User: The target is an acyl-CoA thioesterase from Phycisphaerae.

Target sequence: MMAESSPPIGTPTHTWRTRVAYHECDPMGVVHHAVHVQWLGNARSDWCRSLGLPYTKLEDQGWWLAVRECSVVYEAPAHHDECVDVKLWLTSRTSTRMRHSYVLQVDDRVIARAHTELVCLNRNWRPSPIPPALLELIPECGHTST

Starting minibinder: SDWRERYREDFDRLLPAYRKLLGGRSPMAKEAARRARAAFDEAYAAGRLPRPPANANTLTMRLEADENDGDDFRYFLTLFYSDG

Co-folded model of the target and the binder:
């Protein structure tokens, strides 16, 4: 995982909000740390939906945005019934891959930071260029390496 | 408590989440999840899980893919625990 020790700067690309459910918690009412990964996926899915290209539409057209790597740094617990903002930034994009950074927080309390790298796949499970329809809808971002 | 059991609990919760993230309703995501389950169960039973550091605060999940083999893309879910 690329080391990113501080939060991204500026307005998030997208924010998705969830209220912590009982089934997401251990018996002490603390969110299982595996749940954060689901929240990252929900945030990405919600982002694409907000652009008019929900994951179901992309998949029906023969493209999948698969998570190749996901890393979560846990900083504080979250509890049942708290509202978590999952903020995401599109940090880089290549012809076939996208990277996002995330800050998860309850009000002003950061509970976790995360990163994902996605690869666009076709129906044959092979890397494929990100569809132009999606590229036209996503913001310009910095590129890392090719 | 036993770090191996916590590792298994994390995997059990993460695998359905990863299946969803691998491409939603793709038949390939379903197969990748099934293979990951089988590989994990074998490693767990054999005592071959990597032991997390005592001060771990980071969970990294990686899907191994052979992008350089041209025609094949294979998914293997690996969990790593680290201190950052």

Reply: Every structure and outcome here is a model's prediction, with nothing measured in a laboratory.

User: What do Ala56Ser, Glu64Asp and Tyr75Phe do to the starting binder?

Reply: Predicted affinity is about the same. Binder positions 56, in a loop, and 64, in the first strand, make no steady contact before or after. In the second strand, Tyr75 rests against target Leu121 and Trp125, while Phe75 keeps only Trp125. The ring may suffice here without its hydroxyl. The starting binder remains the best design so far.

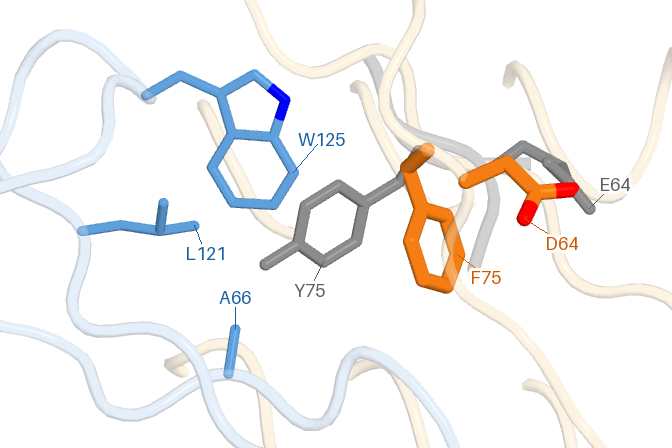
Tyr75Phe and Glu64Asp are shown with target Ala66, Leu121 and Trp125, with old side chains gray, new ones orange and target residues blue. Only one of the repeated predictions is pictured each time, with dashes for its possible hydrogen bonds; a bond that most other predictions lack is treated as absent in the text.

User: What about Leu22Asn, Met28Leu and Met61Leu?

Reply: Predicted affinity is much higher. In the first helix, Leu22 only grazes the target, whereas Asn22 packs against target Val67 and hydrogen-bonds to its backbone. A polar amide plausibly suits this exposed strand edge. Leu28, in the second helix, keeps methionine's contact with target Trp125. Leu61, in the first strand, still touches target Val37 and pairs with the backbone of Cys70. No edit can be credited alone, and all three carry forward.

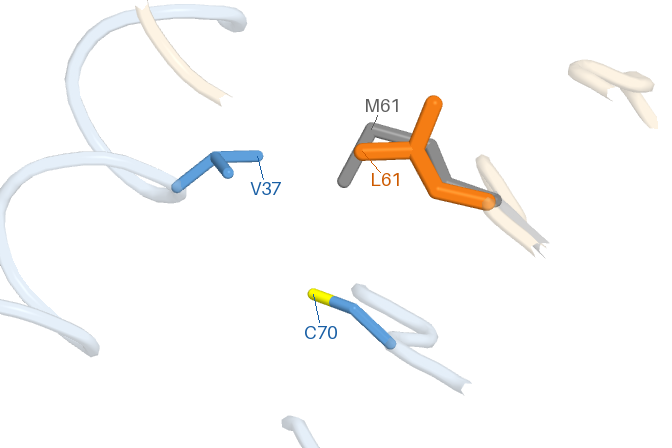
Met61Leu is shown with target Val37 and Cys70.

User: On that new design, what happens with Leu21Val, Leu59Ala and Leu63Arg?

Reply: They are predicted to destabilize the complex greatly, and the model cannot place the binder reliably. Beforehand, Leu21 in the first helix nestles among target Val37, Leu40, Val67 and Cys70, while first-strand Leu59 and Leu63 pair with the backbones of target Val72 and Arg68. Shrinking two leucines and charging another may undermine both helix and strand, so the edits are dropped.

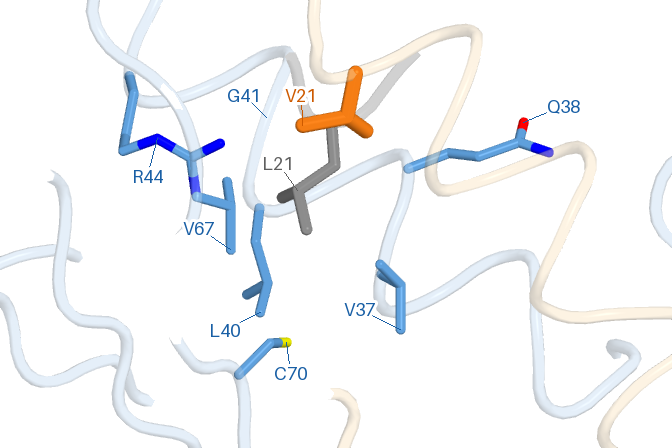
Leu21Val is shown with target Val37, Leu40, Val67 and Cys70.

User: And Leu61Glu with Tyr81Trp?

Reply: This pair is computed to be very unfavorable, again leaving no trustworthy binding arrangement. Tyr81, in the second strand, has no steady contact at this stage, but Leu61 lies against target Val37. Burying a carboxylate in that nonpolar spot is the likelier problem, though the edits are not separated.

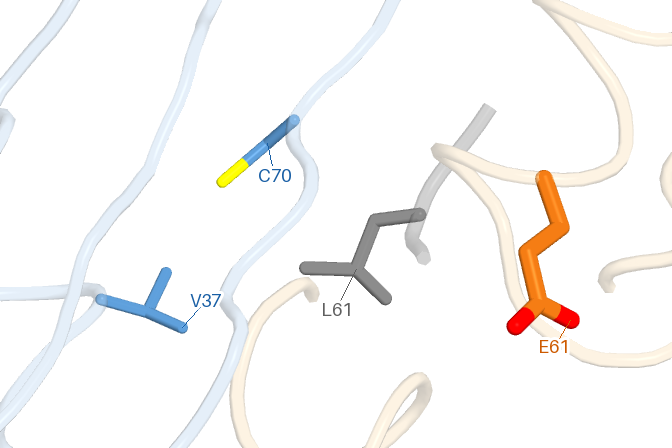
Leu61Glu, laid onto the earlier design's pose, is shown with target Val37 and Cys70.

User: How do Ala17Gln and Tyr18Leu fare in the first helix?

Reply: Predicted affinity is much lower. Ala17 fits against target Ala34, Val37 and Gln38, but the longer Gln17 touches only Gln38. Leu18 packs against target Val67 without tyrosine's hydrogen bond to its backbone. The binder's Leu21 also loses target Leu40 and Cys70, suggesting that the helix sits less snugly.

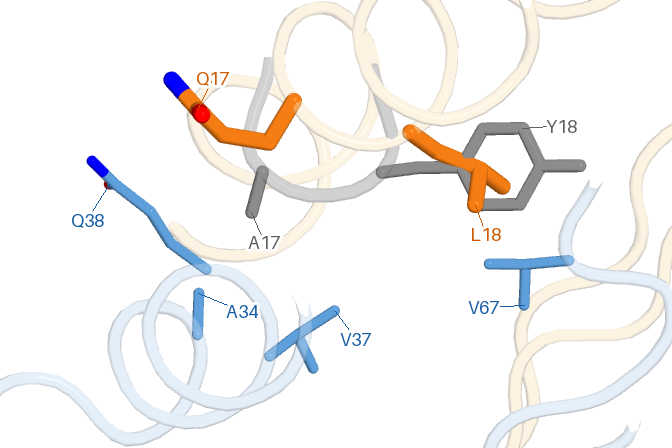
Ala17Gln and Tyr18Leu are shown with target Ala34, Val37, Gln38 and Val67.

User: What follows from Arg62His and Tyr75Leu?

Reply: The design is computed to be strongly unfavorable. Arg62, in the first strand, forms a salt bridge with target Glu69, which the shorter, mostly neutral histidine hardly reaches. Leu75 gives up tyrosine's packing against target Leu121 and its hydrogen bond to the Trp125 backbone. Either loss could matter.

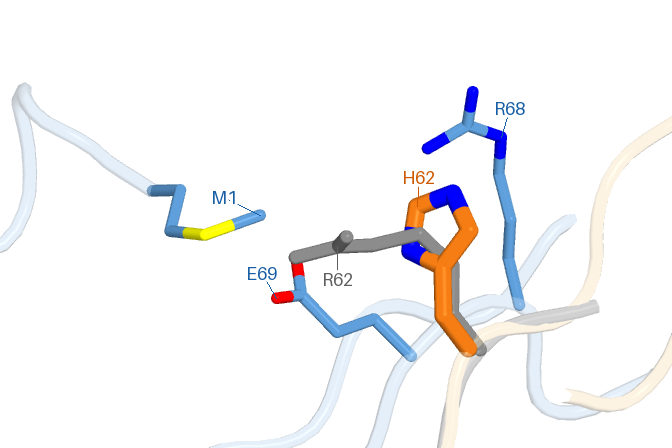
Arg62His is shown with target Arg68 and Glu69.

User: What is the effect of Lys20Gln and Ala45Arg?

Reply: They are predicted to stabilize the complex. In the first helix, Lys20 packs against and hydrogen-bonds to target Gln38. Gln20 does the same and adds a hydrogen bond to target Asn42. An amide can both donate and accept, which may suit these neighbors. Position 45, in the second helix, makes no steady contact either way, though an indirect contribution is possible. Both edits join the best design so far.

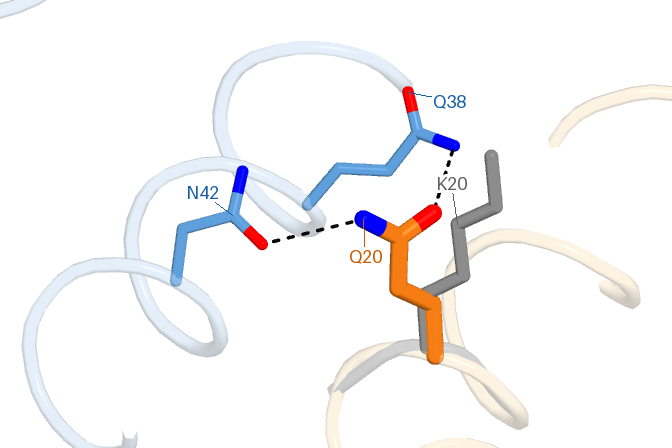
Lys20Gln is shown with target Gln38 and Asn42.

User: Building on that, what about Ala17Pro, Leu21Phe and Leu28Phe?

Reply: Predicted affinity falls sharply. Pro17 loses target Ala34 and Val37, and proline tends to distort a helix. Phe21 keeps target Val67 but trades Val37, Leu40 and Cys70 for Gly41 and Arg44, as though the ring cannot fit where leucine does. Phe28 adds target Leu121 to its Trp125 contact, without rescuing the design.

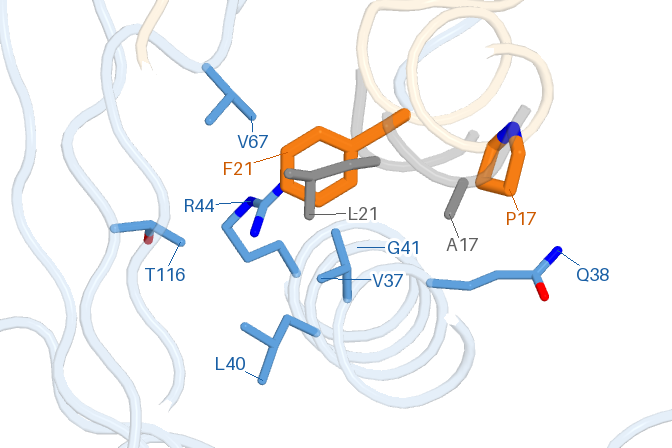
Leu21Phe and Ala17Pro are shown with target Val37, Gln38, Leu40, Gly41, Arg44 and Val67.

User: How about Leu59Val, Leu63Val and Tyr81Thr in the strands?

Reply: Together they are computed to be highly unfavorable. Both valines preserve backbone pairing and side-chain contacts, with target Tyr74 for position 59 and Arg68 for position 63. The clearer change is at binder position 81. In the best design so far, tyrosine there packs against and hydrogen-bonds to target His33, and threonine seems too short to do either.

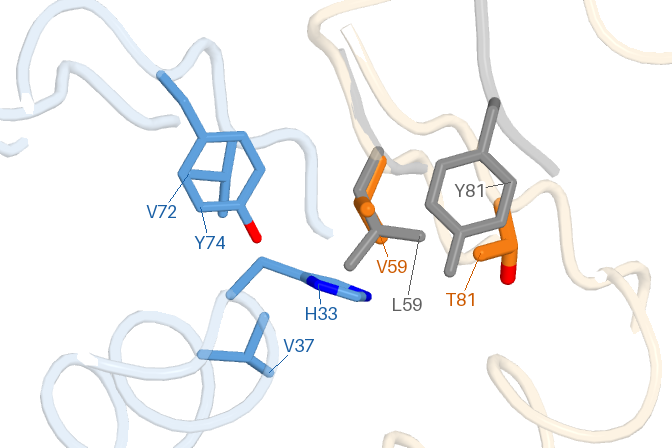
Leu59Val and Tyr81Thr are shown with target His33, Val72 and Tyr74.

User: What do Asn22His and Leu28Trp give?

Reply: They give a much lower predicted affinity. His22 retains the hydrogen bond to the target's Val67 backbone and adds Ala66. Trp28 reaches beyond target Trp125 to Ala66 and Leu121. Those added contacts do not explain the decline. The bulky indole might shift the binder, since its Ala17 loses target Ala34 and its Gln20 loses the bond to target Asn42.

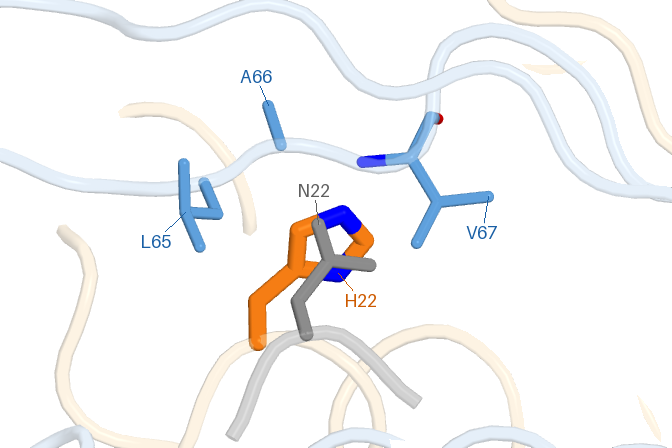
Asn22His is shown with target Leu65, Ala66 and Val67.

User: And Leu21Asp, Leu28Arg and Leu61Phe?

Reply: The combination is predicted to destabilize the complex severely. Asp21 gains a salt bridge with target Arg44 but abandons leucine's whole hydrophobic cluster, probably a poor exchange. Arg28 lies against target Asn124 and Trp125. Phe61 keeps the contacts that leucine makes with target Val37 and Cys70.

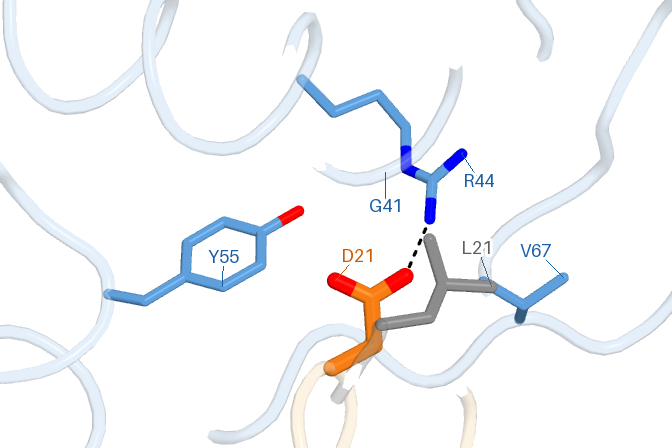
Leu21Asp is shown with target Gly41, Arg44, Tyr55 and Val67, with the old binder laid onto the new pose.

User: Where do Ala17Val, Leu28Tyr and Tyr81Gln lead?

Reply: Predicted affinity drops a long way. Val17 keeps target Val37 and Gln38 but loses Ala34, perhaps because its branched side chain is too wide. Tyr28 spreads onto target Ala66 and Leu121, as tryptophan does, and Gln81 lets go of target His33. Any of these edits could contribute.

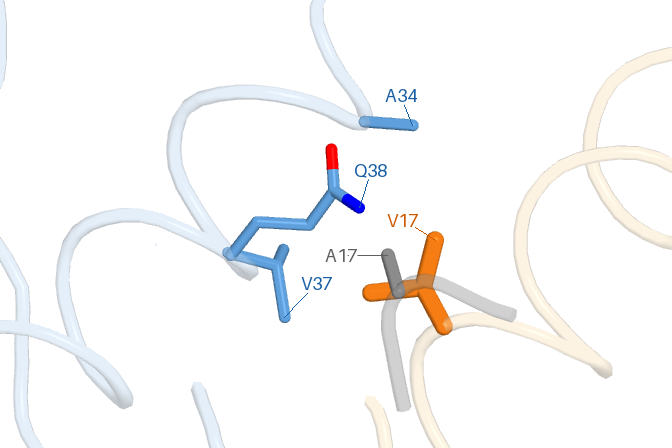
Ala17Val is shown with target Ala34, Val37 and Gln38.

User: What if Ala17Val comes with Arg13Pro and Arg62Ala?

Reply: That set is also computed to be very unfavorable. In the first helix, Arg13 packs against target His32, whereas Pro13 touches Ala34 and may bend the helix. Val17 again loses target Ala34, and Ala62 cannot form the salt bridge with target Glu69. The blame cannot be divided among them.

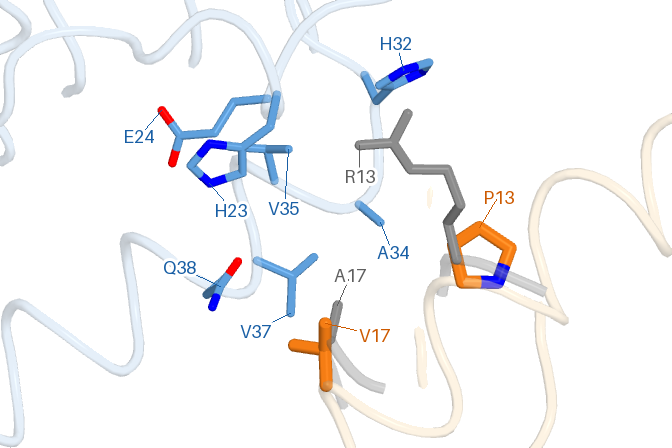
Ala17Val and Arg13Pro are shown with target His32, Ala34, Val37 and Gln38.

User: What comes of Tyr18Phe and Tyr75Arg?

Reply: A large loss of stability is predicted for the complex. Without the hydroxyl, Phe18 cannot hydrogen-bond to the target's Val67 backbone. Arg75 has no steady contact, whereas tyrosine packs against target Trp125 and bonds to its backbone. Since phenylalanine at 75 is tolerated in the starting binder and leucine loses contact too, an aromatic ring seems useful there.

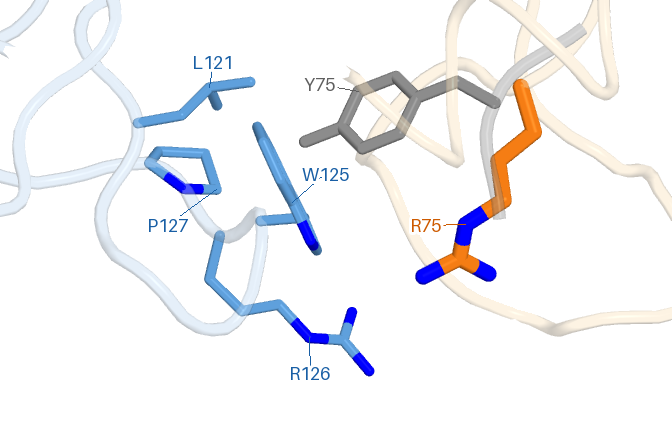
Tyr75Arg is shown with target Leu121, Trp125, Arg126 and Pro127.

User: And Tyr18Phe alongside Gln20Gly and Asn22His?

Reply: Predicted affinity is essentially unchanged. Phe18 loses its bond to target Val67, and Gly20 loses those to target Gln38 and Asn42, so these bonds appear dispensable in this combination. His22 keeps its bond to the Val67 backbone and also touches target Ala66. Unless the edits offset one another, this points to Arg75 and Trp28 in the earlier declines involving Phe18 and His22. The best design so far stays.

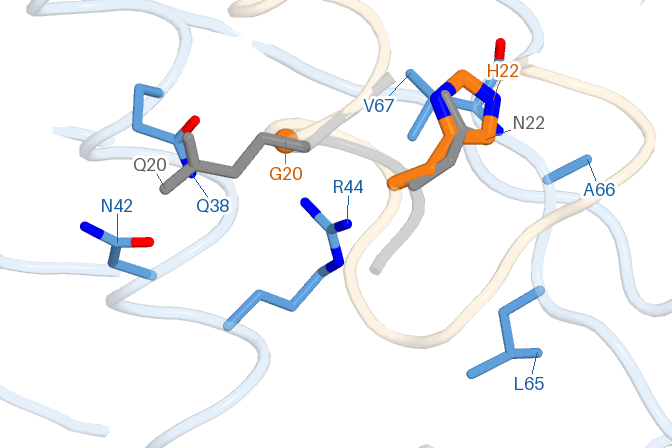
Asn22His and Gln20Gly are shown with target Gln38, Asn42, Ala66 and Val67.

User: How does Gly70Pro with Tyr81Trp turn out?

Reply: It is computed to be unfavorable. Binder position 70 lies in a loop with no steady target contact, although proline could strain a turn that glycine allows. Trp81 still packs against target His33 and adds Tyr74, but it lacks tyrosine's hydrogen bond to His33. Either change might be responsible.

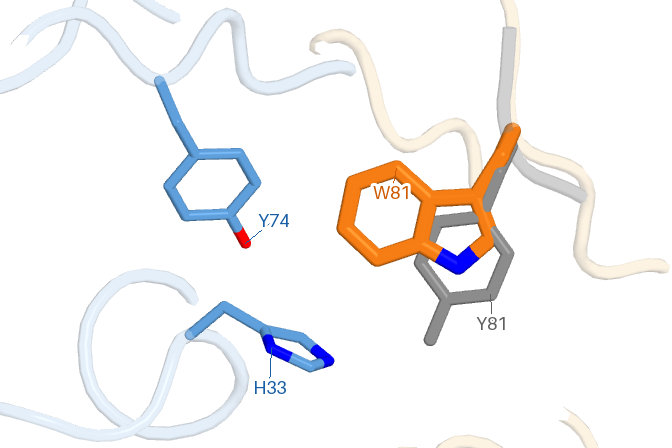
Tyr81Trp is shown with target His33 and Tyr74.

User: What about Arg25Lys and Leu28Arg?

Reply: Predicted affinity is far lower. Arg25, in the loop after the first helix, touches target Thr56 and forms salt bridges with Glu59 and Asp60. Lys25 holds none of these despite having the same charge. Arg28 gains hydrogen bonds to the target backbone at Gly62 and Asn122, but it sits close to target Arg123, where repulsion may outweigh them.

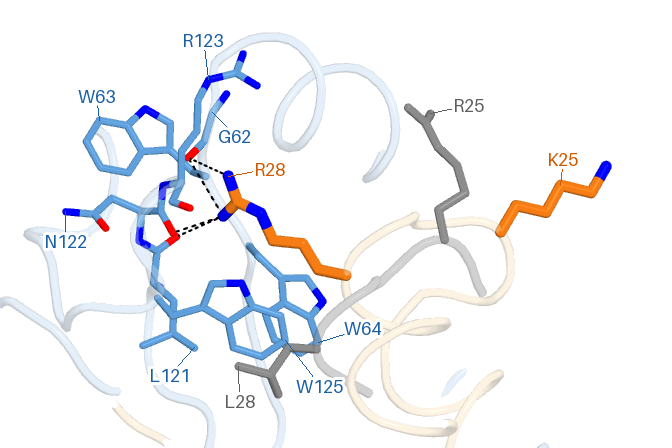
Leu28Arg and Arg25Lys are shown with target Gly62, Trp64, Asn122, Arg123 and Trp125.

User: What do Leu28Pro and Leu61Phe do?

Reply: Their computed effect is roughly neutral. Pro28 packs against target Trp64, Leu121 and Trp125. It is compact and nonpolar, and it lies near the start of its helix, where proline is often accommodated. Phe61 preserves the contacts with target Val37 and Cys70, suggesting room for a larger hydrophobic group. Neither edit is carried forward.

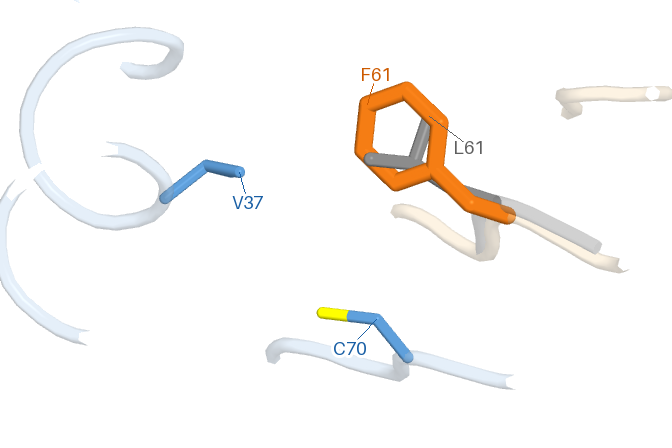
Leu61Phe is shown with target Val37 and Cys70.

User: And Arg13Lys, Leu21Thr and Arg25Ile?

Reply: These are predicted to destabilize the complex substantially. Lys13 still packs against target His32. The smaller, more polar Thr21 keeps target Val37 but loses Leu40, Val67 and Cys70. Ile25 cannot form salt bridges with target Glu59 and Asp60, and only brushes Trp64. The changes at 21 and 25 are the likelier causes.

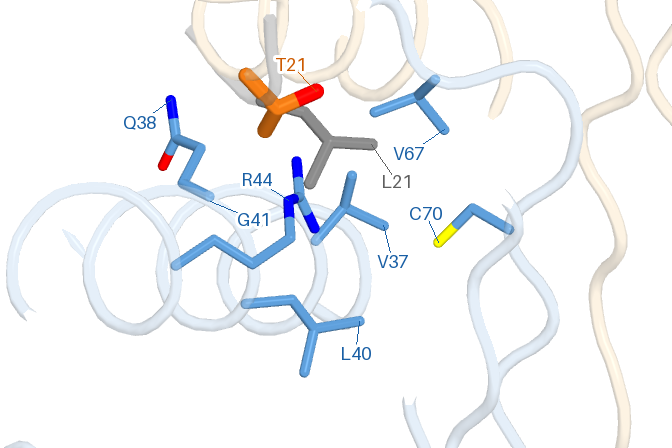
Leu21Thr is shown with target Val37, Gln38, Leu40, Gly41, Val67 and Cys70.

User: Which design is best overall, and what does this target want from a binder?

Reply: The best carries Lys20Gln, Leu22Asn, Met28Leu, Ala45Arg and Met61Leu. Its predicted affinity is far higher than the starting binder's, and its interface is modelled with confidence.

Final sequence: SDWRERYREDFDRLLPAYRQLNGGRSPLAKEAARRARAAFDEAYRAGRLPRPPANANTLTLRLEADENDGDDFRYFLTLFYSDG

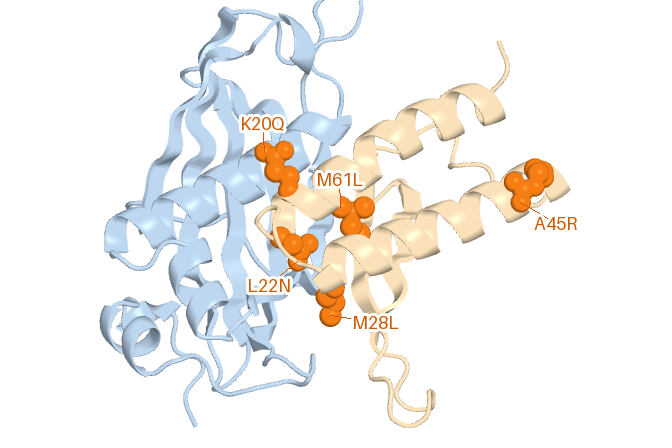
The whole final complex is shown with the target pale blue, the binder pale orange and side chains that differ from the start as orange spheres.

Because the edits come in groups, preferences at single positions are inferences. The predictions favor a binder strand, through positions 57, 59, 61 and 63, that pairs with the target's backbone from Arg68 to Tyr74. Beside it, they favor a closely fitted helix, with small Ala17 against target Ala34, Val37 and Gln38, and Leu21 among target Val37, Leu40, Val67 and Cys70. Binder position 61 suits a hydrophobic residue such as leucine or phenylalanine, and position 22 suits a hydrogen-bonding one, asparagine or histidine, facing the target's Val67 backbone.

Around target Trp125, the predictions favor compact, nonpolar leucine or proline at binder position 28 and an aromatic ring at 75. They also favor keeping binder Arg25 by target Glu59 and Asp60, Arg62 by target Glu69, and Tyr81 by target His33. Glutamine suits binder position 20, though its hydrogen bonds do not appear essential.

The changes to avoid, on these predictions, are a larger residue at binder position 17, replacing Leu21, a charge at 61, an aromatic or arginine at 28, and proline within the first helix.